# Mutational Analysis of an Antibody Fv Against a Bacterial Lipoyl-Binding Domain-Containing Protein

The target is a lipoyl-binding domain-containing protein from Bacteria, and the binder is an antibody Fv, whose heavy and light chains carry the prefixes H: and L: and are each numbered sequentially from their first residue.

Target sequence: MSVTVLVKLPKLGLTMQEGELVDWLVSDGDTVEAGQPIYLLGTDKVEHEIDSPAAGTIRLIGEVETKYQVGDVLAKIAPA

Starting design: VH: EVQLQQSGAELVKPGASVKLSCTASGFTITDLNIHWVKQRPEKGLEWIGRINPKYGRTKYDPKFQDKATITADTSSNTAYLQLSSLTSEDTAVYYCAGAPYKVIDYWGQGTTLTVSS VL: DIQMTQSPASLSASVGETVTITCRASGNIDDVLAWYQQKQGKSPQLLVYNANNLADGVPSRFSGSGSGTQYSLKINSLQPEDFGSYYCQHYIGAPHTFGGGTKLEIK

Backbone model:
């Protein structure tokens, strides 16, 4: 059980191409649960809480207040 | 097409302050993170810091925390680098650089600063 | 803070040769690494981002590779226009530190 899970900027709508990492809701190295909110994603008019796709130890890669394209890696989760 | 136009060369005395400018065209500056990079003769590139002009928030290399102040004026589409208490170690070319995403992708032409006693 | 150690500091090569430049990070940067080319008297230009993605307009003879703390830029079949200085930079977090640079000279 050592497969790293990539946390990528999601495509939330058909025309979405980018979004802003507004804030992290967790700290680098935290243990997270699947479904736990881990960051705020800003799109045109709306902020979305994005949940962790897996349980494990999170490694933060994205910086807050930075734009990313759909599919960009924002974090990695190492399963327990 | 994004272009970053920097202010002209500066010749200043030790102990003075200087404010260098970087004006964006082709993008609204709030769509970029603006970085400042120092290059001394025969030295490599040194990252000074960056500003997110949308929020006005900055990050600095600790080496430059007490030397450099980065600001932006969204109404003029311009970022600034102010350098204080100038010494001969501050003689360098200073680049502004734009990152529409995280990586720096656009570079200004550089501003030469000479600090001469 | 993460430090980048770039090698070699200088390199001589002939047109048509293949060269490799390396950067080592003092900690894991998770592929968040760029390569820049700087010709004398000019601003740097982005070649590679996220370790292995070519920037638009960059010839395919350039390639980036590596993971974790070890990264490389490879230039196949050197052309006259490839001579100049090369820098790596991590940008995983502030400070976004550059490597010391590699001066590539024609033999």
């Amino acid at each position: 059980m050592s497969v790293t899970v990539l946390v990528k900027l999601p495509k939330l709508g058909l025309t979405m191409q980018e979004g802003e990492l507004v804030d992290w809701l967790v700290s680098d190295g935290d243990t997270v649960e699947a479904g736990q909110p881990i960051y705020l994603l800003g799109t045109d008019k709306v902020e979305h809480e994005i949940d962790s796709p897996a349980a494990g130890t999170i490694r933060l890669i994205g910086e807050v207040e930075t734009k990313y394209q759909v599919g960009d890696v924002l974090a990695k989760i190492a399963p327990a | 097409e994004v272009q970053l136009q920097q202010s002209g060369a500066e010749l200043v005395k030790p102990g003075a302050s200087v404010k260098l400018s970087c004006t964006a065209s082709g993008f609204t500056i709030t769509d970029l993170n603006i970085h400042w990079v120092k290059q001394r003769p025969e030295k490599g590139l040194e990252w000074i810091g960056r500003i997110n002009p949308k929020y006005g928030r900055t990050k600095y290399d600790p080496k430059f925390q007490d030397k450099a102040t980065i600001t932006a004026d969204t109404s003029s589409n311009t970022a600034y680098l102010q350098l204080s208490s100038l010494t001969s170690e501050d003689t360098a070319v200073y680049y502004c650089a734009g990152a529409p995403y995280k990586v720096i992708d656009y570079w200004g032409q550089g501003t030469t600063l000479t600090v001469s006693s | 803070d993460i430090q980048m150690t770039q090698s070699p500091a200088s390199l001589s090569a002939s047109v048509g040769e293949t060269v490799t430049i390396t950067c080592r990070a003092s900690g894991n940067i998770d592929d968040v690494l760029a390569w820049y080319q700087q010709k004398q008297g000019k601003s740097p230009q982005l070649l590679v981002y996220n370790a292995n993605n070519l920037a638009d307009g960059v010839p395919s003879r350039f390639s980036g590779s590596g993971s974790g703390t070890q990264y490389s830029l490879k230039i196949n079949s050197l052309q006259p226009e490839d001579f100049g200085s090369y820098y790596c930079q991590h940008y995983i977090g502030a400070p976004h530190t550059f490597g010391g640079g590699t001066k590539l000279e024609i033999k």

All structures and outcomes here are computed, not measured: each change in binding reflects how a structure prediction model scores that variant's interface.

## H:Y101F + L:D30F

The first mutant changes both chains of the starting design, which serves as the first parent. In CDR-H3, H:Tyr101 hydrogen-bonds to the target's Glu18 and packs against Glu18, Lys67, Tyr68 and Gln69. In CDR-L1, L:Asp30 forms salt bridges with the target's Arg59 and Lys76 and also packs against Ile61. Phenylalanine replaces both.

Seemingly, the H:Y101F + L:D30F mutant's predicted affinity for the target is much lower than the parent's. The model does not place the mutant with confidence, so its new contacts cannot be read. The likely reason is lost polarity: neither phenylalanine can supply the tyrosine's hydroxyl or the aspartate's charge. The two effects cannot be separated. The parent is retained.

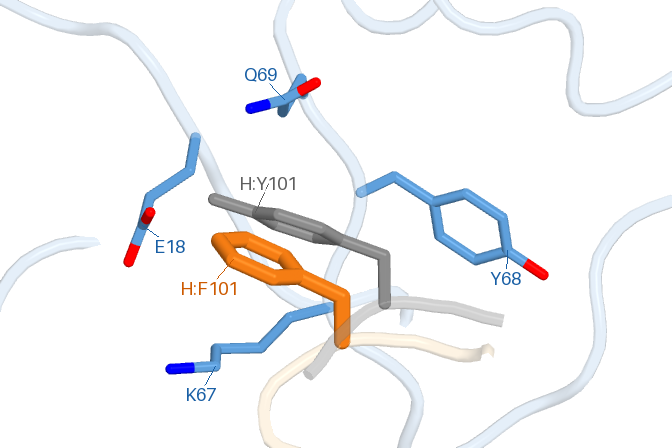
Close-up of H:Y101F, with the old side chain in gray, the new one in orange and the target's Glu18, Lys67, Tyr68 and Gln69 in blue. The close-ups each come from a single predicted structure, whose polar contacts are dashed; only those that persist from model to model count as bonds in the text.

## H:Y101Q + L:D30Y

The same two positions change again, now to glutamine in CDR-H3 and tyrosine in CDR-L1. The contacts at stake are the same: H:Tyr101 with the target's Glu18, Lys67, Tyr68 and Gln69, and L:Asp30 with its Arg59, Ile61 and Lys76.

After H:Y101Q + L:D30Y, the binder is predicted to hold on to the target much more loosely than the parent does. Again the modelled pose is too uncertain for contacts to be assigned. Glutamine is polar but has no aromatic ring, and tyrosine is polar but carries no negative charge to offer Arg59 and Lys76; either loss may contribute. The parent stands.

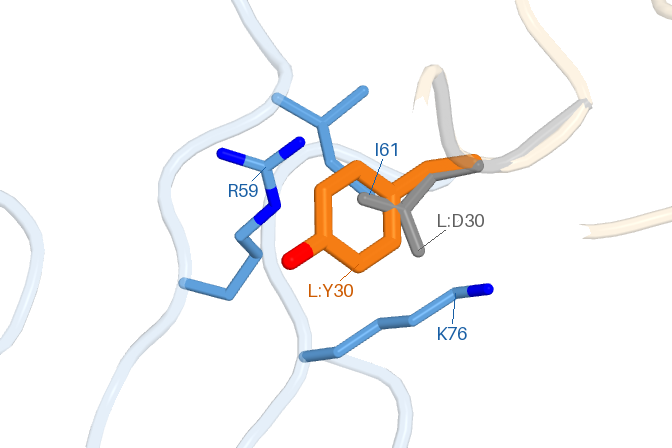
Close-up of L:D30Y, laid onto the parent's pose, with the target's Arg59, Ile61 and Lys76.

## H:N52Q + H:Y55T

Both mutations lie in CDR-H2. The side chain of H:Asn52 hydrogen-bonds to the backbone of the target's Glu65, while H:Tyr55 hydrogen-bonds to Glu20 and packs against Glu20 and Glu65. Glutamine and threonine take their places.

Swap in H:N52Q + H:Y55T and the binder ends up, by prediction, a weaker binder than the parent. No reliable arrangement of the new side chains emerges. A plausible cause is size: glutamine is longer than asparagine, and threonine is much smaller than tyrosine. Which mutation matters more is unknown, and neither is kept.

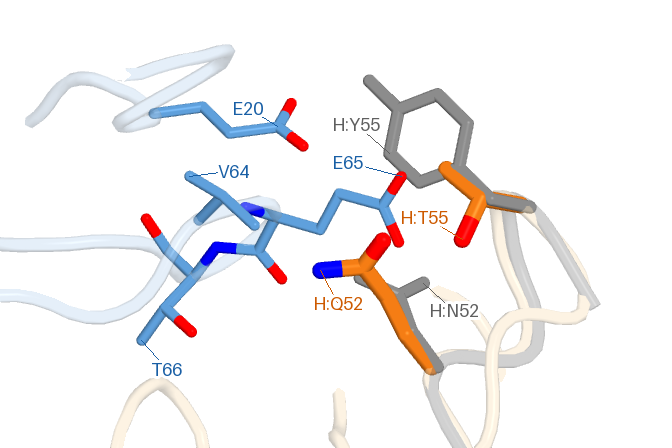
Close-up of H:Y55T and H:N52Q, laid onto the parent's pose, with the target's Glu20, Val64, Glu65 and Thr66.

## H:D31F + L:I29F

Here the mutations fall at the edges of the interface. H:Asp31, in CDR-H1, makes only slight contact with the target's Lys67, and L:Ile29, in CDR-L1, only slight contact with its Arg59. Both become phenylalanine.

It is H:D31F + L:I29F that is being evaluated, and the resulting mutant is predicted to be a far looser binder of the target than the parent. The model settles on no dependable pose, so the contacts do not explain the size of the drop. One possible factor is the loss of a negative charge near Lys67. The parent is unchanged.

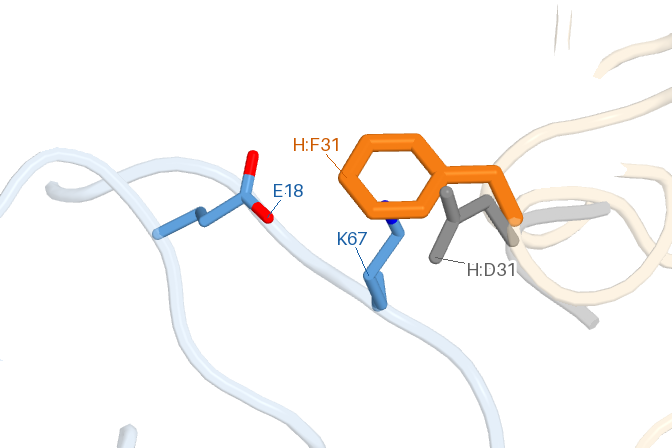
Close-up of H:D31F, laid onto the parent's pose, with the target's Glu18 and Lys67.

## H:K102V

H:Lys102 sits in CDR-H3, beside H:Tyr101. Its side chain hydrogen-bonds to the backbone of the target's Ile61 and packs against Glu63, Thr66 and Tyr68. Valine replaces it.

For H:K102V, the predicted outcome is a gain of affinity. The valine packs against Thr66 and Tyr68, giving up the hydrogen bond and the contact with Glu63. Elsewhere, H:Arg50 now forms a salt bridge with Glu63, and L:Ile92 packs against Ile61. A compact apolar side chain probably suits the surface of Thr66 and Tyr68 better than a long charged one. H:Val102 is carried forward in the new parent.

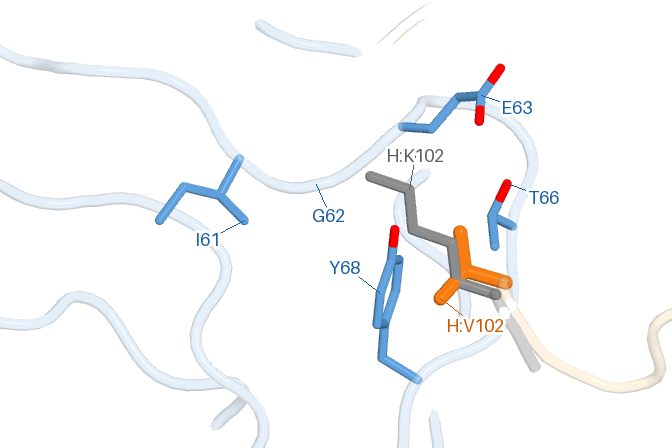
Close-up of H:K102V, with the target's Ile61, Gly62, Glu63, Thr66 and Tyr68.

## H:V102I + L:I92L

The next mutant changes H:Val102, which packs against the target's Thr66 and Tyr68, to isoleucine, and L:Ile92, a CDR-L3 residue packing against Ile61, to leucine.

Seemingly, the H:V102I + L:I92L mutant's predicted affinity for the target is much higher than the parent's. The isoleucine packs against Glu63 as well as Thr66 and Tyr68, while the leucine still packs against Ile61. The larger apolar side chain at H:102 may bury more surface, but the contribution of each mutation is not isolated. Both are carried forward, so the parent now has H:Ile102 and L:Leu92.

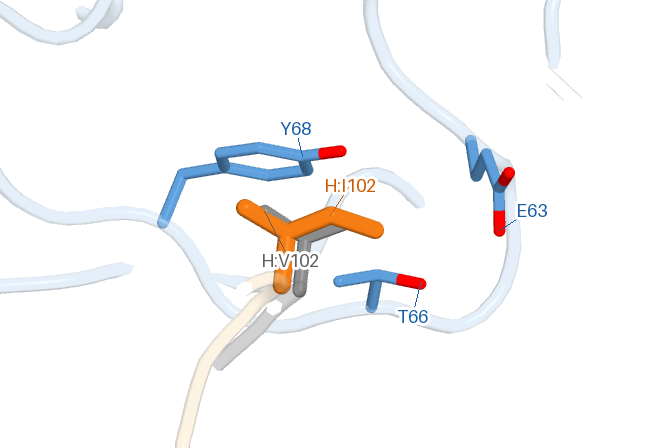
Close-up of H:V102I, with the target's Glu63, Thr66 and Tyr68.

## L:G93F

L:Gly93, in CDR-L3, has no side chain; its backbone hydrogen-bonds to the target's Glu63. Phenylalanine is placed here.

After L:G93F, the binder is predicted to hold on to the target far more loosely than the parent does. The phenylalanine has no stable contact with the target, and the hydrogen bond to Glu63 is gone. The bulky ring probably does not fit where glycine did. The parent keeps its glycine.

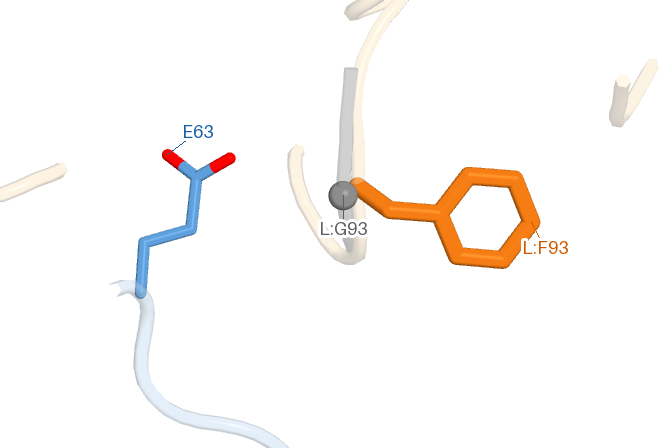
Close-up of L:G93F, with the target's Glu63.

## H:P100E + L:G93F

L:G93F returns, joined by a mutation in CDR-H3. H:Pro100 only grazes the target's Lys67, and glutamate replaces it; L:Gly93 again supplies the backbone hydrogen bond to Glu63.

Swap in H:P100E + L:G93F and the binder ends up, by prediction, a much weaker binder than the parent. The new glutamate forms a salt bridge with Lys67 but also lies close to the like-charged Glu18. The phenylalanine once more finds no lasting contact. Since L:G93F alone already brings a large predicted loss, the effect of H:P100E remains unclear. Neither mutation is adopted.

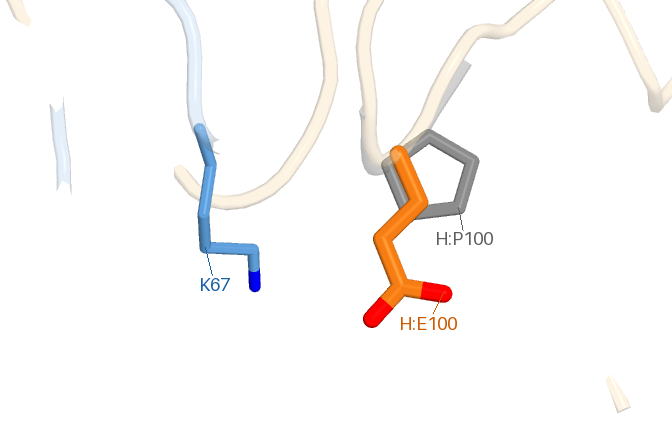
Close-up of H:P100E, with the target's Lys67.

## L:H96R

L:His96, also in CDR-L3, hydrogen-bonds to the target's Glu63. The mutation to arginine puts a longer, positively charged side chain there.

It is L:H96R that is being evaluated, and the resulting mutant is predicted to be a looser binder of the target than the parent. The arginine does form a salt bridge with Glu63, but the backbone hydrogen bond from L:Gly93 to the same glutamate disappears. The larger side chain may disturb this crowded site, offsetting the favorable charge pairing. Histidine stays.

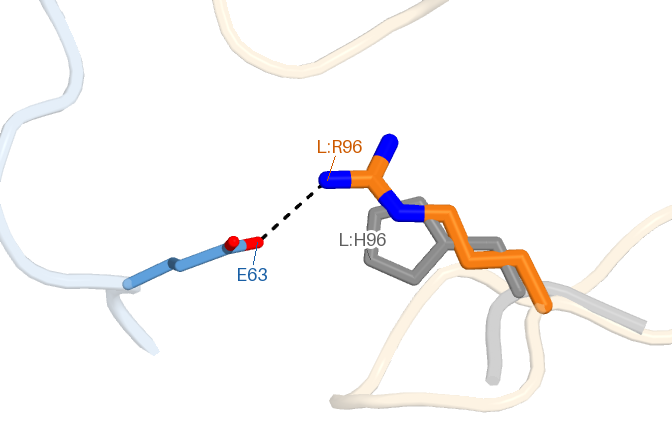
Close-up of L:H96R, with the target's Glu63.

## H:R57H + L:G93F

In CDR-H2, H:Arg57 packs against the target's Glu65 and forms a salt bridge with it. Histidine replaces this arginine, and L:G93F again removes the glycine whose backbone hydrogen-bonds to Glu63.

For H:R57H + L:G93F, the predicted outcome is a large loss of affinity. The histidine packs against Glu65 and hydrogen-bonds to it, but the salt bridge is gone, and the phenylalanine has no steady contact. The whole pose shifts: H:Ile102 loses its packing on Glu63 and Thr66, and L:Asp30 its packing on Ile61. New light-chain contacts with Leu6, Asp72 and Val73 do not compensate. L:G93F alone could account for the loss, so H:R57H cannot be judged. The parent is retained.

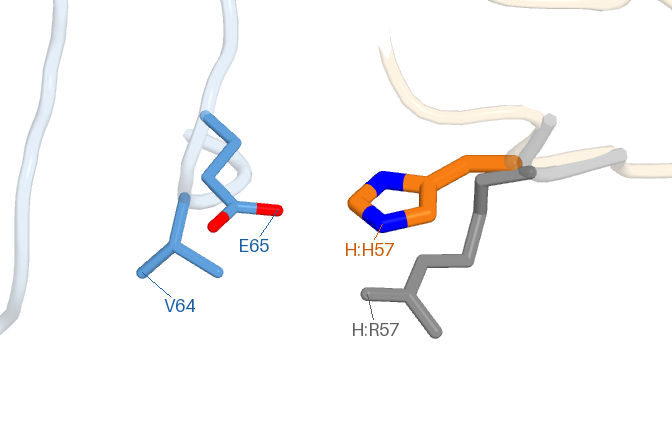
Close-up of H:R57H, with the old binder laid onto the new pose and the target's Val64 and Glu65.

## H:N33F

H:Asn33, in CDR-H1, makes only marginal contact with the target's Glu65 and Thr66. Phenylalanine replaces it.

Seemingly, the H:N33F mutant's predicted affinity for the target is much lower than the parent's. This happens even though the phenylalanine packs against both Glu65 and Thr66, so the contacts alone do not explain the result. A large apolar ring may be poorly matched to a charged and a polar neighbor. Asparagine remains.

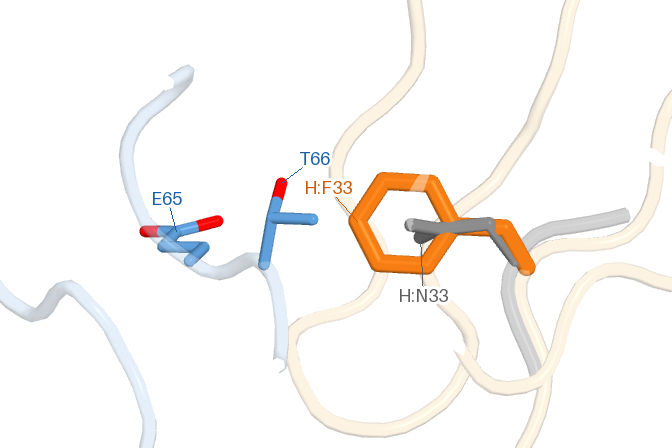
Close-up of H:N33F, with the target's Glu65 and Thr66.

## L:L92Y

L:Leu92, carried in the parent's CDR-L3, packs against the target's Ile61. Tyrosine is larger and adds a hydroxyl.

After L:L92Y, the binder is predicted to hold on to the target more loosely than the parent does. The tyrosine packs against Arg59 as well as Ile61, and H:Asn33 gains a hydrogen bond to Thr66. However, H:Lys54 loses its salt bridge with Glu20, H:Ile102 its packing on Glu63, and L:Asp30 its packing on Ile61. The added bulk probably costs more around it than it gains. Leucine is kept.

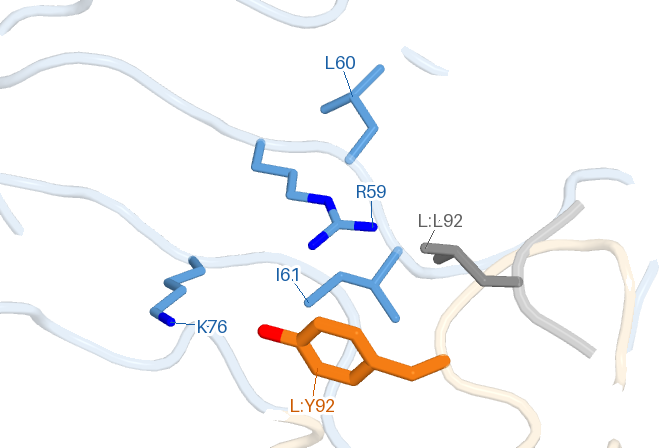
Close-up of L:L92Y, with the target's Arg59, Leu60, Ile61 and Lys76.

## H:I102V + L:P95G

This mutant returns H:102 to valine and changes L:Pro95, a CDR-L3 residue without steady target contact, to glycine. In the parent, H:Ile102 packs against the target's Glu63, Thr66 and Tyr68.

Swap in H:I102V + L:P95G and the binder ends up, by prediction, a weaker binder than the parent. The valine keeps Thr66 and Tyr68 but not Glu63. L:Gly93 exchanges its hydrogen bond to Glu63 for a backbone-to-backbone one with Ile61, and H:Asn33 gains one to Thr66. The smaller valine may fill the site less well, though L:P95G could also contribute. Both changes are dropped.

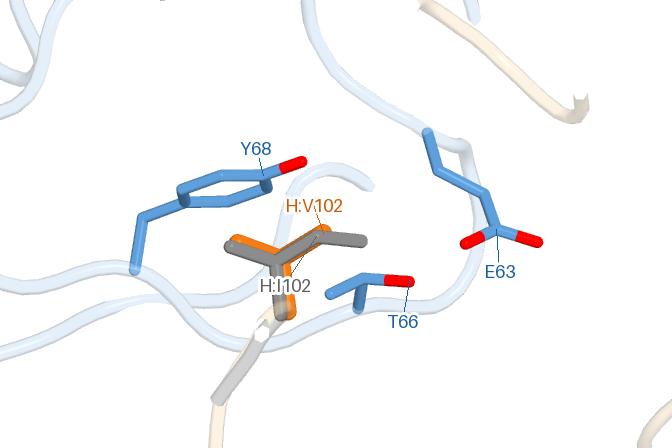
Close-up of H:I102V, with the target's Glu63, Thr66 and Tyr68.

## H:R50H

H:Arg50, in CDR-H2, forms a salt bridge with the target's Glu63. Histidine is shorter and less reliably charged.

It is H:R50H that is being evaluated, and the resulting mutant is predicted to be a looser binder of the target than the parent. The histidine scarcely reaches Glu63, and L:Gly93 loses its hydrogen bond to the same residue. The missing salt bridge is the likely cause. Arginine stays.

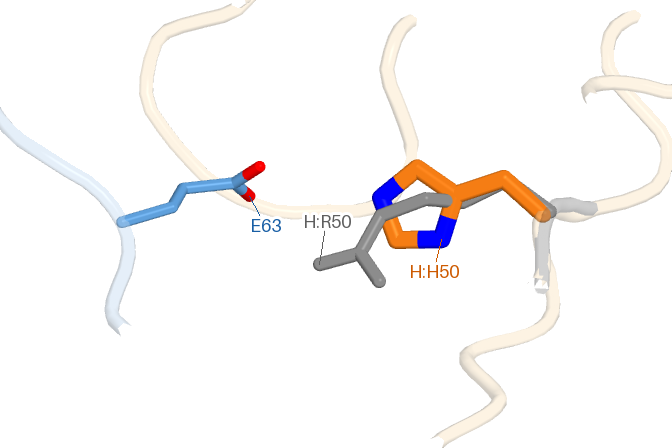
Close-up of H:R50H, with the target's Glu63.

## L:H96Y

L:His96, with its hydrogen bond to the target's Glu63, now becomes tyrosine, which is larger but still polar and aromatic.

For L:H96Y, the predicted outcome is a loss of affinity. The tyrosine hydrogen-bonds to Glu63 and packs against it, and H:Lys59 gains a salt bridge with that glutamate. Yet the hydrogen bond from L:Gly93 is lost, as with L:H96R. Size is again a possible reason, since both replacements are larger than histidine. The parent is unchanged.

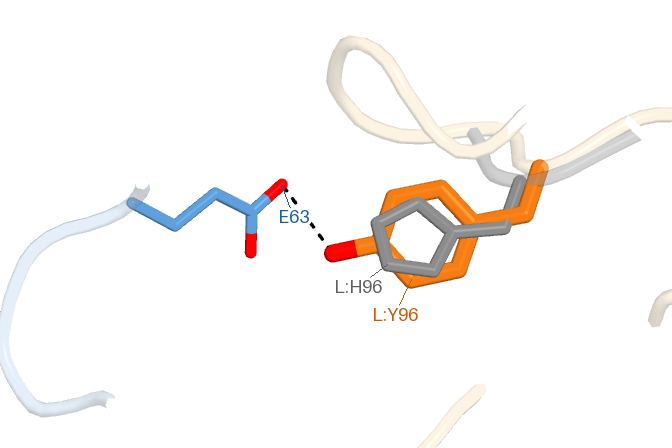
Close-up of L:H96Y, with the target's Glu63.

## H:Y101P

H:Tyr101 is now mutated alone, to proline. The tyrosine's hydrogen bond to the target's Glu18 and its packing on Glu18, Lys67, Tyr68 and Gln69 are all at stake.

Seemingly, the H:Y101P mutant's predicted affinity for the target is much lower than the parent's. The model gives no trustworthy placement for the mutant. Proline offers neither an aromatic ring nor a hydroxyl, which probably explains much of the loss. Tyrosine is retained.

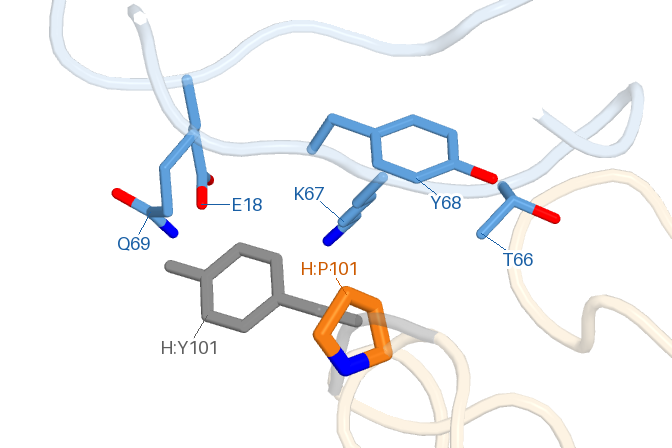
Close-up of H:Y101P, with the target's Glu18, Thr66, Lys67, Tyr68 and Gln69.

## L:G93F + L:H96R

Two CDR-L3 mutations already seen separately are combined. Both original residues hydrogen-bond to the target's Glu63, L:Gly93 through its backbone.

After L:G93F + L:H96R, the binder is predicted to hold on to the target much more loosely than the parent does. The arginine forms its salt bridge with Glu63, but the phenylalanine still lacks a stable contact. The added charge evidently does not make up for the bulky ring at L:93. Neither mutation is kept.

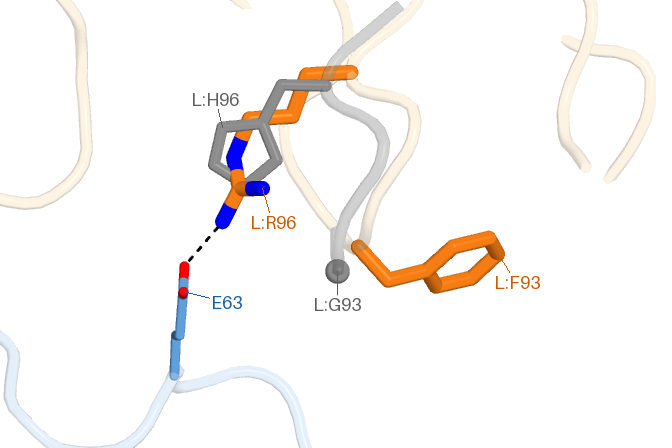
Close-up of L:H96R and L:G93F, with the target's Glu63.

## H:Y101R

Arginine replaces H:Tyr101, whose contacts are again those with the target's Glu18, Lys67, Tyr68 and Gln69.

Swap in H:Y101R and the binder ends up, by prediction, a weaker binder than the parent. The arginine forms a salt bridge with Glu18 and packs against Lys67 and Gln69, but no longer against Tyr68. Losing the aromatic ring, and placing a positive charge beside Lys67, may outweigh the new salt bridge. The parent keeps its tyrosine.

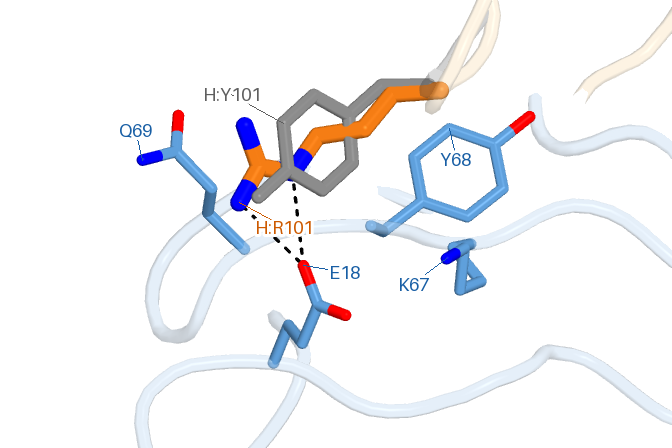
Close-up of H:Y101R, with the target's Glu18, Lys67, Tyr68 and Gln69.

## The Best Design

The overall best is the parent carrying H:Ile102 and L:Leu92, which is the starting design with H:K102I + L:I92L. Its predicted affinity is much higher than the starting design's, although the model is only moderately confident in the interface.

Final design: VH: EVQLQQSGAELVKPGASVKLSCTASGFTITDLNIHWVKQRPEKGLEWIGRINPKYGRTKYDPKFQDKATITADTSSNTAYLQLSSLTSEDTAVYYCAGAPYIVIDYWGQGTTLTVSS VL: DIQMTQSPASLSASVGETVTITCRASGNIDDVLAWYQQKQGKSPQLLVYNANNLADGVPSRFSGSGSGTQYSLKINSLQPEDFGSYYCQHYLGAPHTFGGGTKLEIK

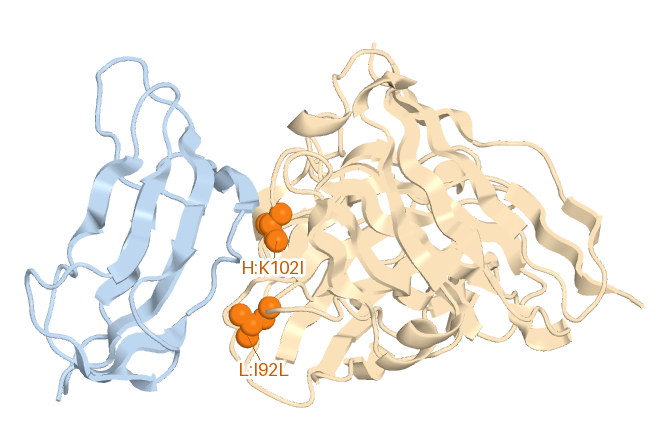
The whole final complex, with the target in pale blue, the binder in pale orange and the side chains that differ from the start as orange spheres.

## What This Target Wants from a Binder

The predictions favor an apolar side chain at H:102, against the target's Thr66 and Tyr68. Valine alone improves on lysine; isoleucine appears better still, although each comparison of the two includes a second mutation. At L:92, leucine is favored over tyrosine against Ile61, but its advantage over isoleucine is not isolated.

H:101 calls for tyrosine, which combines an aromatic ring with a polar group near Glu18. Proline and arginine each weaken predicted binding on their own; phenylalanine and glutamine were tried only alongside changes at L:30.

Around Glu63, the predictions favor arginine at H:50, histidine at L:96 and glycine at L:93. Phenylalanine at L:93 is the clearest change to avoid, and a new salt bridge from L:96 does not rescue it. Phenylalanine at H:33 is also disfavored, despite its added contacts.

The target's acidic Glu20 and Glu65 face H:Lys54 and H:Arg57, and its basic Arg59 and Lys76 face L:Asp30. Keeping these complementary charges is sensible, but no mutation tests any of them cleanly. The same caution applies to H:Asn52 and H:Tyr55, which were changed only together. Overall, the predictions favor compact, well-matched side chains over extra bulk or charge, even when the larger residue gains a contact of its own.